Biochemist: The target is a FeoA family protein, with this sequence: MRPEVIPLAMCPEGCEGIVVEVNGGMGLIRRLAELGFTKGARVRVLHSSPPGPVLVMVKGSRIALGRGVAMRVMISLQEVI

The starting nanobody is: QLQLVESGGGLVQAGGSLRLSCTASGSAYSMGWFRQGPGKEREFVASILPASGTTYYVDSVKGRFTISRDNAKNTLYLQMNSLKSEDTAVYYCAAVSVRGGRPLAHWGKGTRVTVSS

Backbone model:
Amino acid sequence: MRPEVIPLAMCPEGCEGIVVEVNGGMGLIRRLAELGFTKGARVRVLHSSPPGPVLVMVKGSRIALGRGVAMRVMISLQEVI
Amino acid sequence: QLQLVESGGGLVQAGGSLRLSCTASGSAYSMGWFRQGPGKEREFVASILPASGTTYYVDSVKGRFTISRDNAKNTLYLQMNSLKSEDTAVYYCAAVSVRGGRPLAHWGKGTRVTVSS
């Protein structure tokens, strides 16, 4: 059974996943979608050092997310063979 | 391989408290609690990074719920105070581990919390 989604902010450096949803109000959802965080988008965690921001690669861009925002980006982790 | 076993769920009156436990079979990079209420999708509740102790909570539980961890026992706790009927849900323990540089997600089977008025 594959696990459900988890927050991006729970993922360590090097973690890859697929965006499933963004939990937030319309403004946050729109803002994150403009940055590339749309359902189905591939993301990779470049740097994550709590309590600081989470640096991710999405659609070829490096985006720094505050940890609170990164907790609202839900991803499905890439399965490892 | 990482196994997560939740306990501590039950029936409690509104305004009451419960403490949930989750025992992990090994170390994890991050751990957290999720919940799924009747007719709702699973939602994030709280998380902790065991190495640093850094925590995060969804806004609806801030000030009422406290996540903590006993590293010696590999046990995650969720102290739930001032419980409300909307807190009724199956609560799931989740963890992310790293194996050979590869992150893996793990889920417990859940423990039911019912808050009655």

Structural biologist: All structures and binding outcomes here are computer predictions, not measurements.

Biochemist: Numbering each chain sequentially, the first trial is p.Tyr29Phe + p.Val96Tyr in the binder. Tyr29 rests against target Met10, Cys11 and Pro12, while Val96 grazes Ile6, Met10 and Pro12. What happens?

Structural biologist: The pair is predicted to diminish binding, so the start remains the incumbent, the best design so far. The variant has no reliable placement on the target, and either the lost hydroxyl or the added bulk could be responsible.

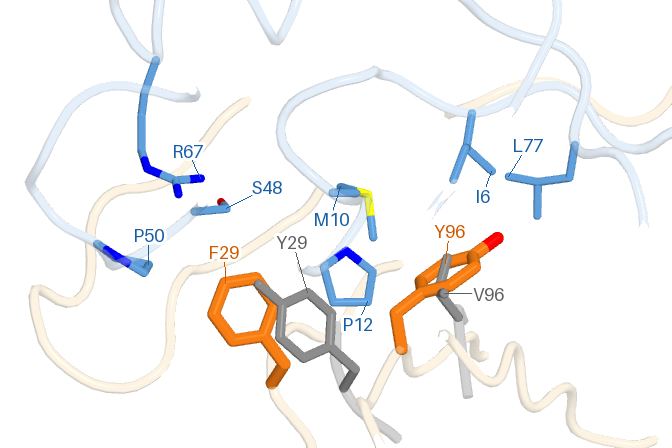
Mutations p.Tyr29Phe + p.Val96Tyr near target Ile6, Met10 and Pro12, with old side chains gray, new ones orange and target residues blue. These views use one predicted model apiece and draw its polar contacts as dashes; the text goes by what most predictions agree on, which may be fewer bonds.

Biochemist: What about p.Ser30Gly + p.Arg102Gln? Ser30 touches target Met10 and hydrogen-bonds to its backbone, and Arg102 lies against target Val80.

Structural biologist: This variant is predicted to bind more weakly, and its position is uncertain. Glycine has no side chain to offer a hydrogen bond, which may matter, but the two mutations cannot be separated.

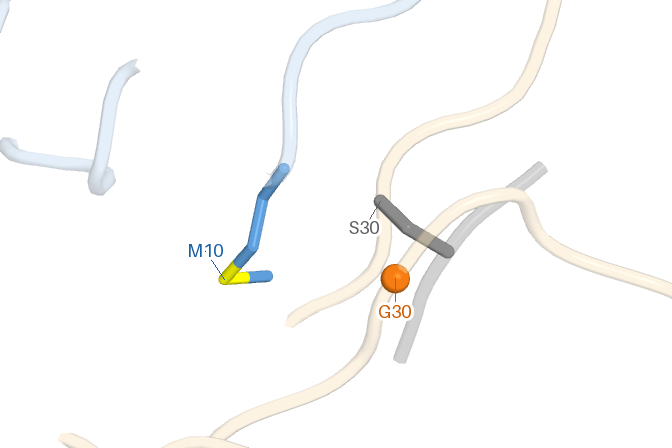
Mutation p.Ser30Gly beside target Met10.

Biochemist: Next is p.Tyr29Phe + p.Ser47Arg + p.Arg102Phe. Tyr29 and Ser47 both meet target Met10, and Arg102 meets Val80.

Structural biologist: Weaker binding is predicted, with no dependable structure. A long, charged arginine might fit poorly beside the target's methionine, though either phenylalanine could also contribute.

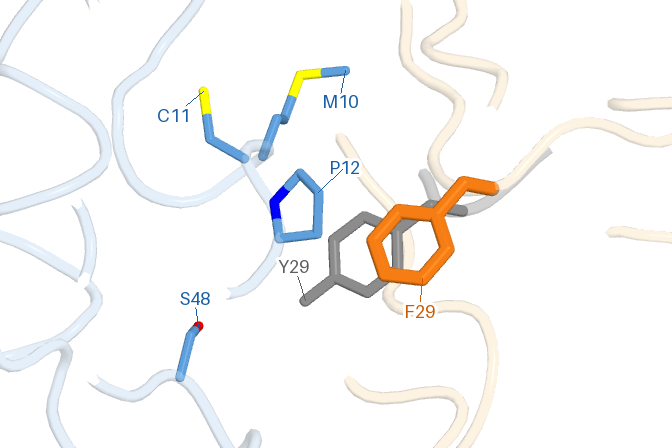
Mutation p.Tyr29Phe, overlaid on the earlier design's pose, with target Met10, Cys11 and Pro12.

Biochemist: How does p.Thr54Tyr fare? Thr54 only brushes Pro50 in a target loop.

Structural biologist: It is predicted to boost binding, and this variant becomes the incumbent. Tyr54 lies against target Pro50, Pro51 and Arg67, probably because its ring reaches further and offers the prolines a flat face. Elsewhere, binder Ala105 gains contact with target Glu4 and Ile6. Binder Asp59 loses its salt bridge to target Arg72, and Val98 and Trp107 ease away from target Pro12 and Glu4, respectively.

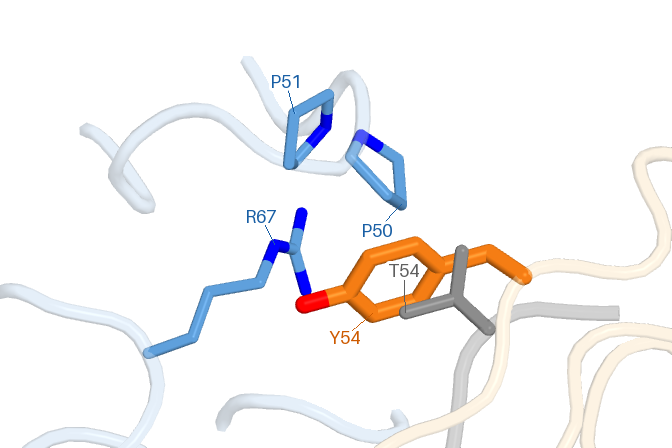
Mutation p.Thr54Tyr with target Pro50, Pro51 and Arg67.

Biochemist: Then comes p.Val98Ile + p.Gly100Arg + p.Leu104Tyr. Val98 now skims target Pro12, Gly100 has no stable partner, and Leu104 just reaches target Leu77.

Structural biologist: The variant is predicted to bind more tightly, so all three carry forward. Ile98 settles against target Pro12, Arg100 finds no lasting contact, and Tyr104 grazes target Glu4, Leu77 and Glu79. Binder Tyr56 shifts from target Met71 to Arg67. Better nonpolar packing may help, but no single mutation can take the credit.

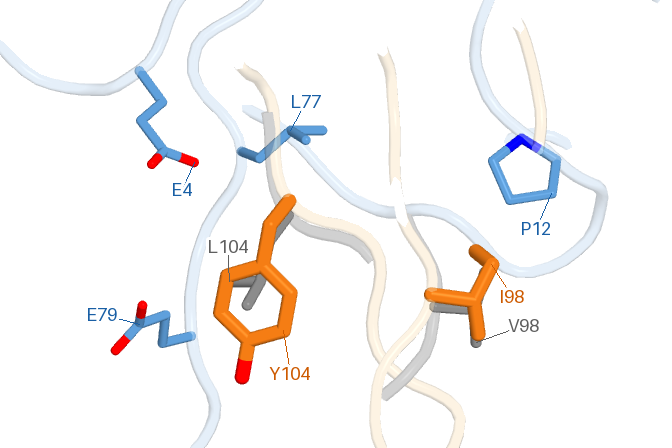
Mutations p.Leu104Tyr + p.Val98Ile with target Glu4, Pro12, Leu77 and Glu79.

Biochemist: And p.Ser30Phe + p.Met31Ile + p.Tyr104Trp? Ser30 hydrogen-bonds to target Met10, which Met31 only brushes, and Tyr104 has those light contacts.

Structural biologist: Together they are predicted to diminish binding greatly, and no clear binding mode emerges. Phenylalanine cannot make serine's hydrogen bond and may crowd the target backbone, although the other mutations remain suspects.

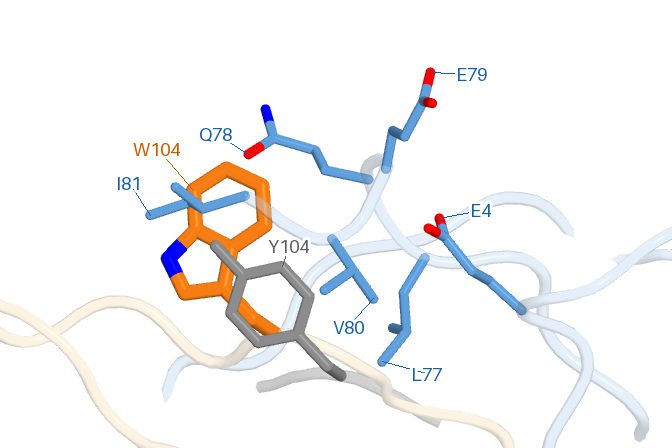
Mutation p.Tyr104Trp near target Glu4, Leu77 and Glu79.

Biochemist: What of p.Pro50Val + p.Pro103Ser? The binder's Pro50 has no consistent target contact, while its Pro103 sits against target Pro12, Cys15 and Leu77.

Structural biologist: Tighter binding is predicted, making this the incumbent. Val50 still has no regular partner, and Ser103 keeps target Pro12 and Cys15 but not Leu77. Binder Tyr29 and Ser47 regain packing against target Met10, although Trp107 loses a hydrogen bond to the backbone of target Val5, and binder Glu41 nears the similarly charged target Glu21. Replacing prolines may let the binder's loops settle more comfortably.

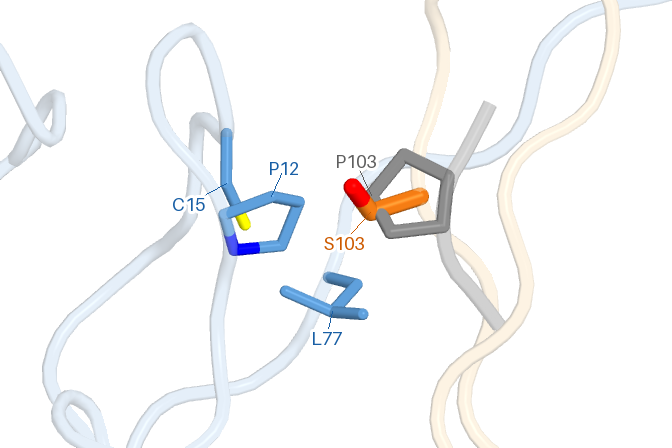
Mutation p.Pro103Ser with target Pro12, Cys15 and Leu77.

Biochemist: The next trial is p.Leu49Met + p.Ile98Thr + p.Arg100Gly. Leu49 contacts target Pro50, Ile98 contacts target Pro12, and Arg100 has no steady partner.

Structural biologist: Predicted binding is about the same, so the incumbent stays. Met49 and Thr98 keep those proline contacts, and Gly100 remains unengaged. These positions seem tolerant, unless opposing effects cancel.

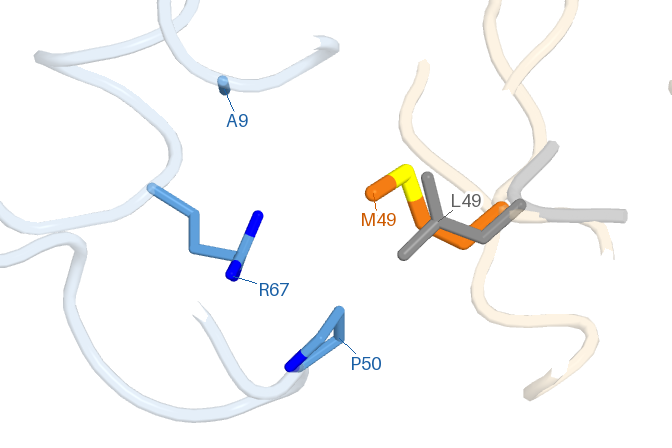
Mutation p.Leu49Met with target Ala9, Pro50 and Arg67.

Biochemist: What does p.Ile98Val do alone, given that Ile98 leans on target Pro12?

Structural biologist: It makes little difference to predicted binding and is not kept. Valine also reaches that proline, suggesting that isoleucine's extra carbon is dispensable in this background.

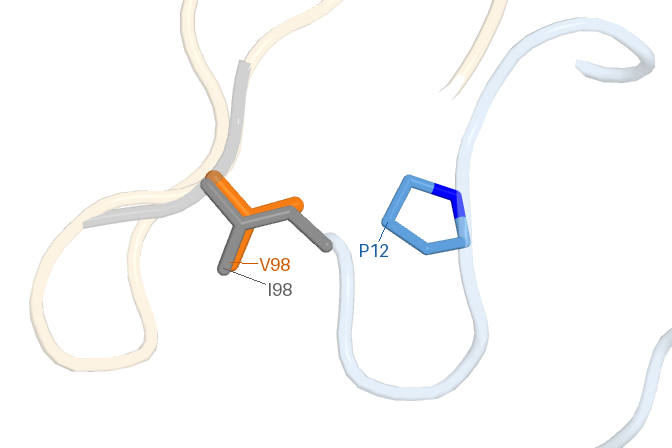
Mutation p.Ile98Val beside target Pro12.

Biochemist: And p.Met31Val, where the binder's methionine makes only glancing contact with target Met10?

Structural biologist: The prediction is essentially unchanged, and Met31 stays. Valine touches the target just as lightly, so this side chain probably contributes little to the interface.

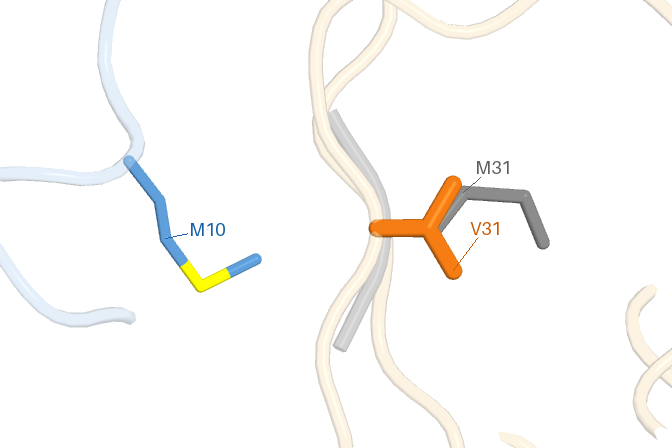
Mutation p.Met31Val beside target Met10.

Biochemist: How about p.Tyr56Trp? Tyr56 lies along Arg67, Gly68 and Met71 in a target helix.

Structural biologist: The variant is predicted to bind about as tightly as the incumbent, which stands. Trp56 covers target Gly68 and Met71 but no longer Arg67. Glycine leaves room on a helix surface, and either aromatic ring seems able to use it.

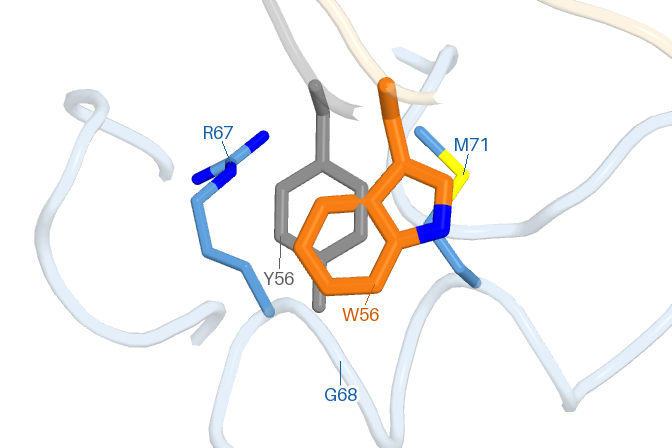
Mutation p.Tyr56Trp with target Arg67, Gly68 and Met71.

Biochemist: Now take p.Tyr29Val + p.Ser30Glu + p.Tyr104Val. Tyr29 spans target Met10 through Pro12, Ser30 hydrogen-bonds to the Met10 backbone, and Tyr104 skims target Leu77.

Structural biologist: This one is predicted to bind far more weakly, and it cannot be placed with confidence. Valine at 29 offers less surface, and glutamate at 30 would put a charge where a small hydroxyl fits. Both are plausible causes, but neither is isolated.

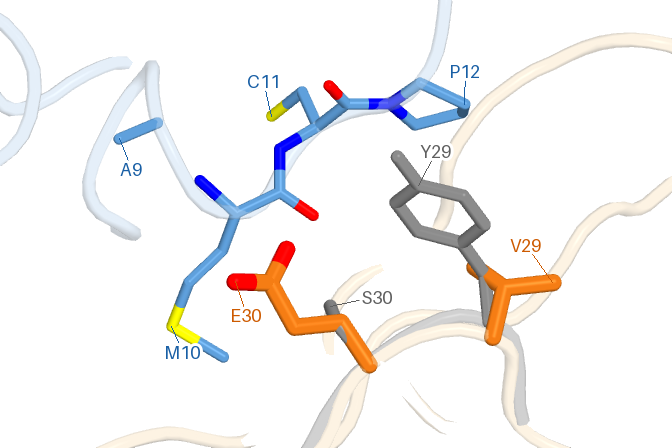
Mutations p.Tyr29Val + p.Ser30Glu, overlaid on the earlier design's pose, with target Ala9, Met10, Cys11 and Pro12.

Biochemist: What follows from p.Gly32Ser + p.Tyr56Phe + p.Ser103Arg? Gly32 grazes target Met10, Tyr56 covers the target helix, and Ser103 meets target Pro12 and Cys15.

Structural biologist: The combination is predicted to diminish binding sharply. Arginine may be too large for serine's place, but without a trustworthy structure, contacts cannot tell us which mutation matters.

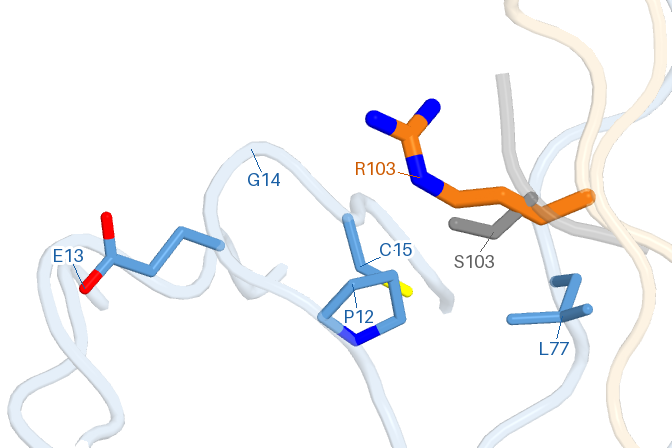
Mutation p.Ser103Arg near target Pro12, Glu13, Gly14 and Cys15.

Biochemist: And p.Gly32Ala alone, at that same light contact with target Met10?

Structural biologist: Predicted binding holds level, so glycine stays. Ala32 presses against target Met10, while binder Phe34 trades that residue for target Met74. One contact may simply replace another.

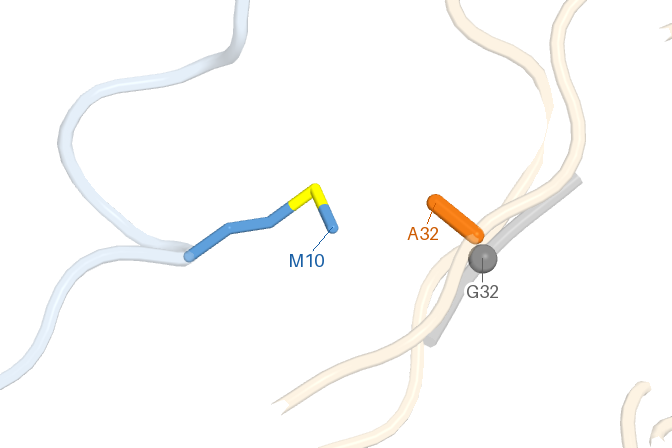
Mutation p.Gly32Ala beside target Met10.

Biochemist: What about p.Ala105Tyr? Ala105 sits against target Glu4 and the strand residue Ile6.

Structural biologist: Much weaker binding is predicted. Tyr105 hydrogen-bonds to the backbone of target Glu4 and contacts Glu4 and Leu77. Binder Arg42 gains a salt bridge to Glu4, Trp107 also touches it, and Phe44 meets target Pro7. However, position 105 leaves target Ile6, and binder Val96 loses its packing against Ile6 and Met10. The ring may wedge apart a nonpolar patch that matters more than the added contacts.

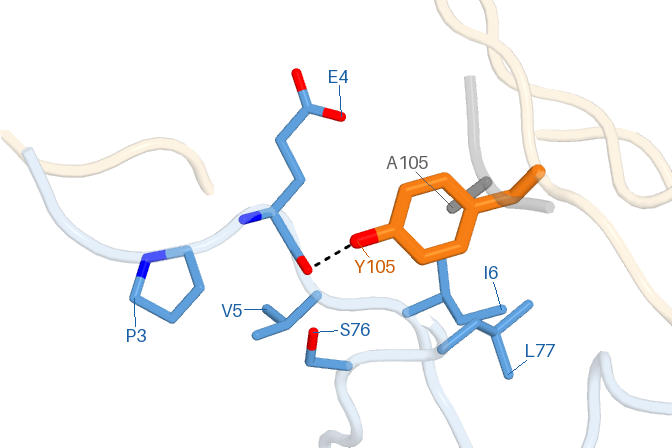
Mutation p.Ala105Tyr near target Glu4, Ile6 and Leu77.

Biochemist: How does p.Ser103Pro fare? Ser103 currently rests on target Pro12 and Cys15.

Structural biologist: Restoring proline is predicted to diminish binding. It keeps both contacts and adds target Leu77, so the contacts do not explain the loss. This trial isolates a preference for serine, perhaps because proline constrains the loop's backbone.

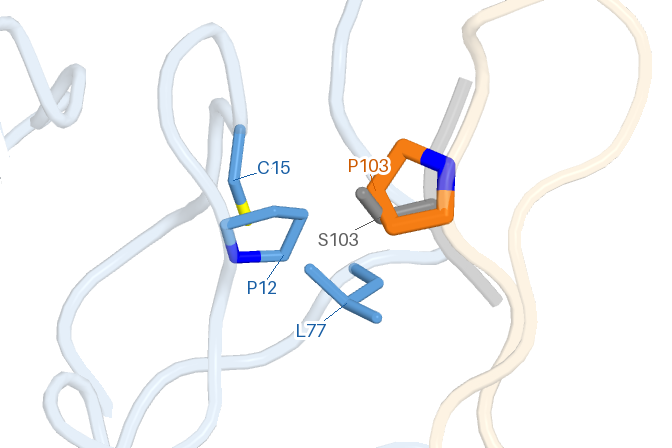
Mutation p.Ser103Pro with target Pro12, Cys15 and Leu77.

Biochemist: And p.Tyr104Ser, where Tyr104 only brushes target Leu77?

Structural biologist: No appreciable change in binding is predicted, and the incumbent remains. Serine makes similarly faint contact, so the ring appears unnecessary.

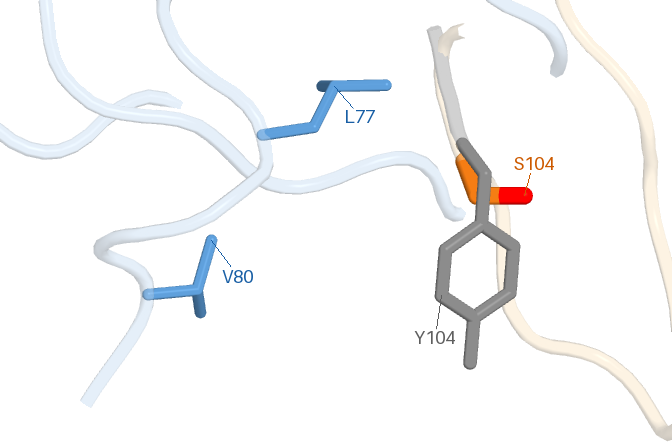
Mutation p.Tyr104Ser with target Leu77 and Val80.

Biochemist: Which design comes out best overall?

Structural biologist: The incumbent, carrying p.Pro50Val + p.Thr54Tyr + p.Val98Ile + p.Gly100Arg + p.Pro103Ser + p.Leu104Tyr. It is predicted to bind far more tightly than the start, with moderate confidence in the modelled interface.

Its sequence is: QLQLVESGGGLVQAGGSLRLSCTASGSAYSMGWFRQGPGKEREFVASILVASGYTYYVDSVKGRFTISRDNAKNTLYLQMNSLKSEDTAVYYCAAVSIRRGRSYAHWGKGTRVTVSS

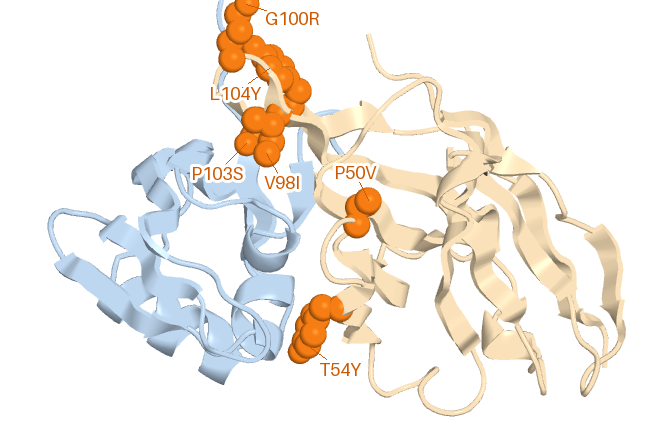
The final complex, with the target pale blue, the binder pale orange and side chains that differ from the start as orange spheres.

Biochemist: So what does this target want from a binder?

Structural biologist: The predictions favor close, largely nonpolar packing around target Ile6, Met10 and Pro12. Binder Tyr29, Phe34, Ser47 and Val96 supply much of it, and Ser30 adds a hydrogen bond to the target backbone. Every variant altering 29 or 30 is predicted to bind more weakly, though each carries several mutations.

The clearest single preferences are tyrosine over threonine at 54, against target Pro50, Pro51 and Arg67, serine over proline at 103, and alanine over tyrosine at 105. At 56, either tyrosine or tryptophan suits the target helix. Binder positions 31, 98 and 104 accept smaller side chains, and 32 accepts alanine.

The predictions argue against bulk at 105, rigidity at 103 and, less certainly, large or charged residues at 30 and 47. They favor preserving the snug fit around target Met10 over adding contacts at its expense.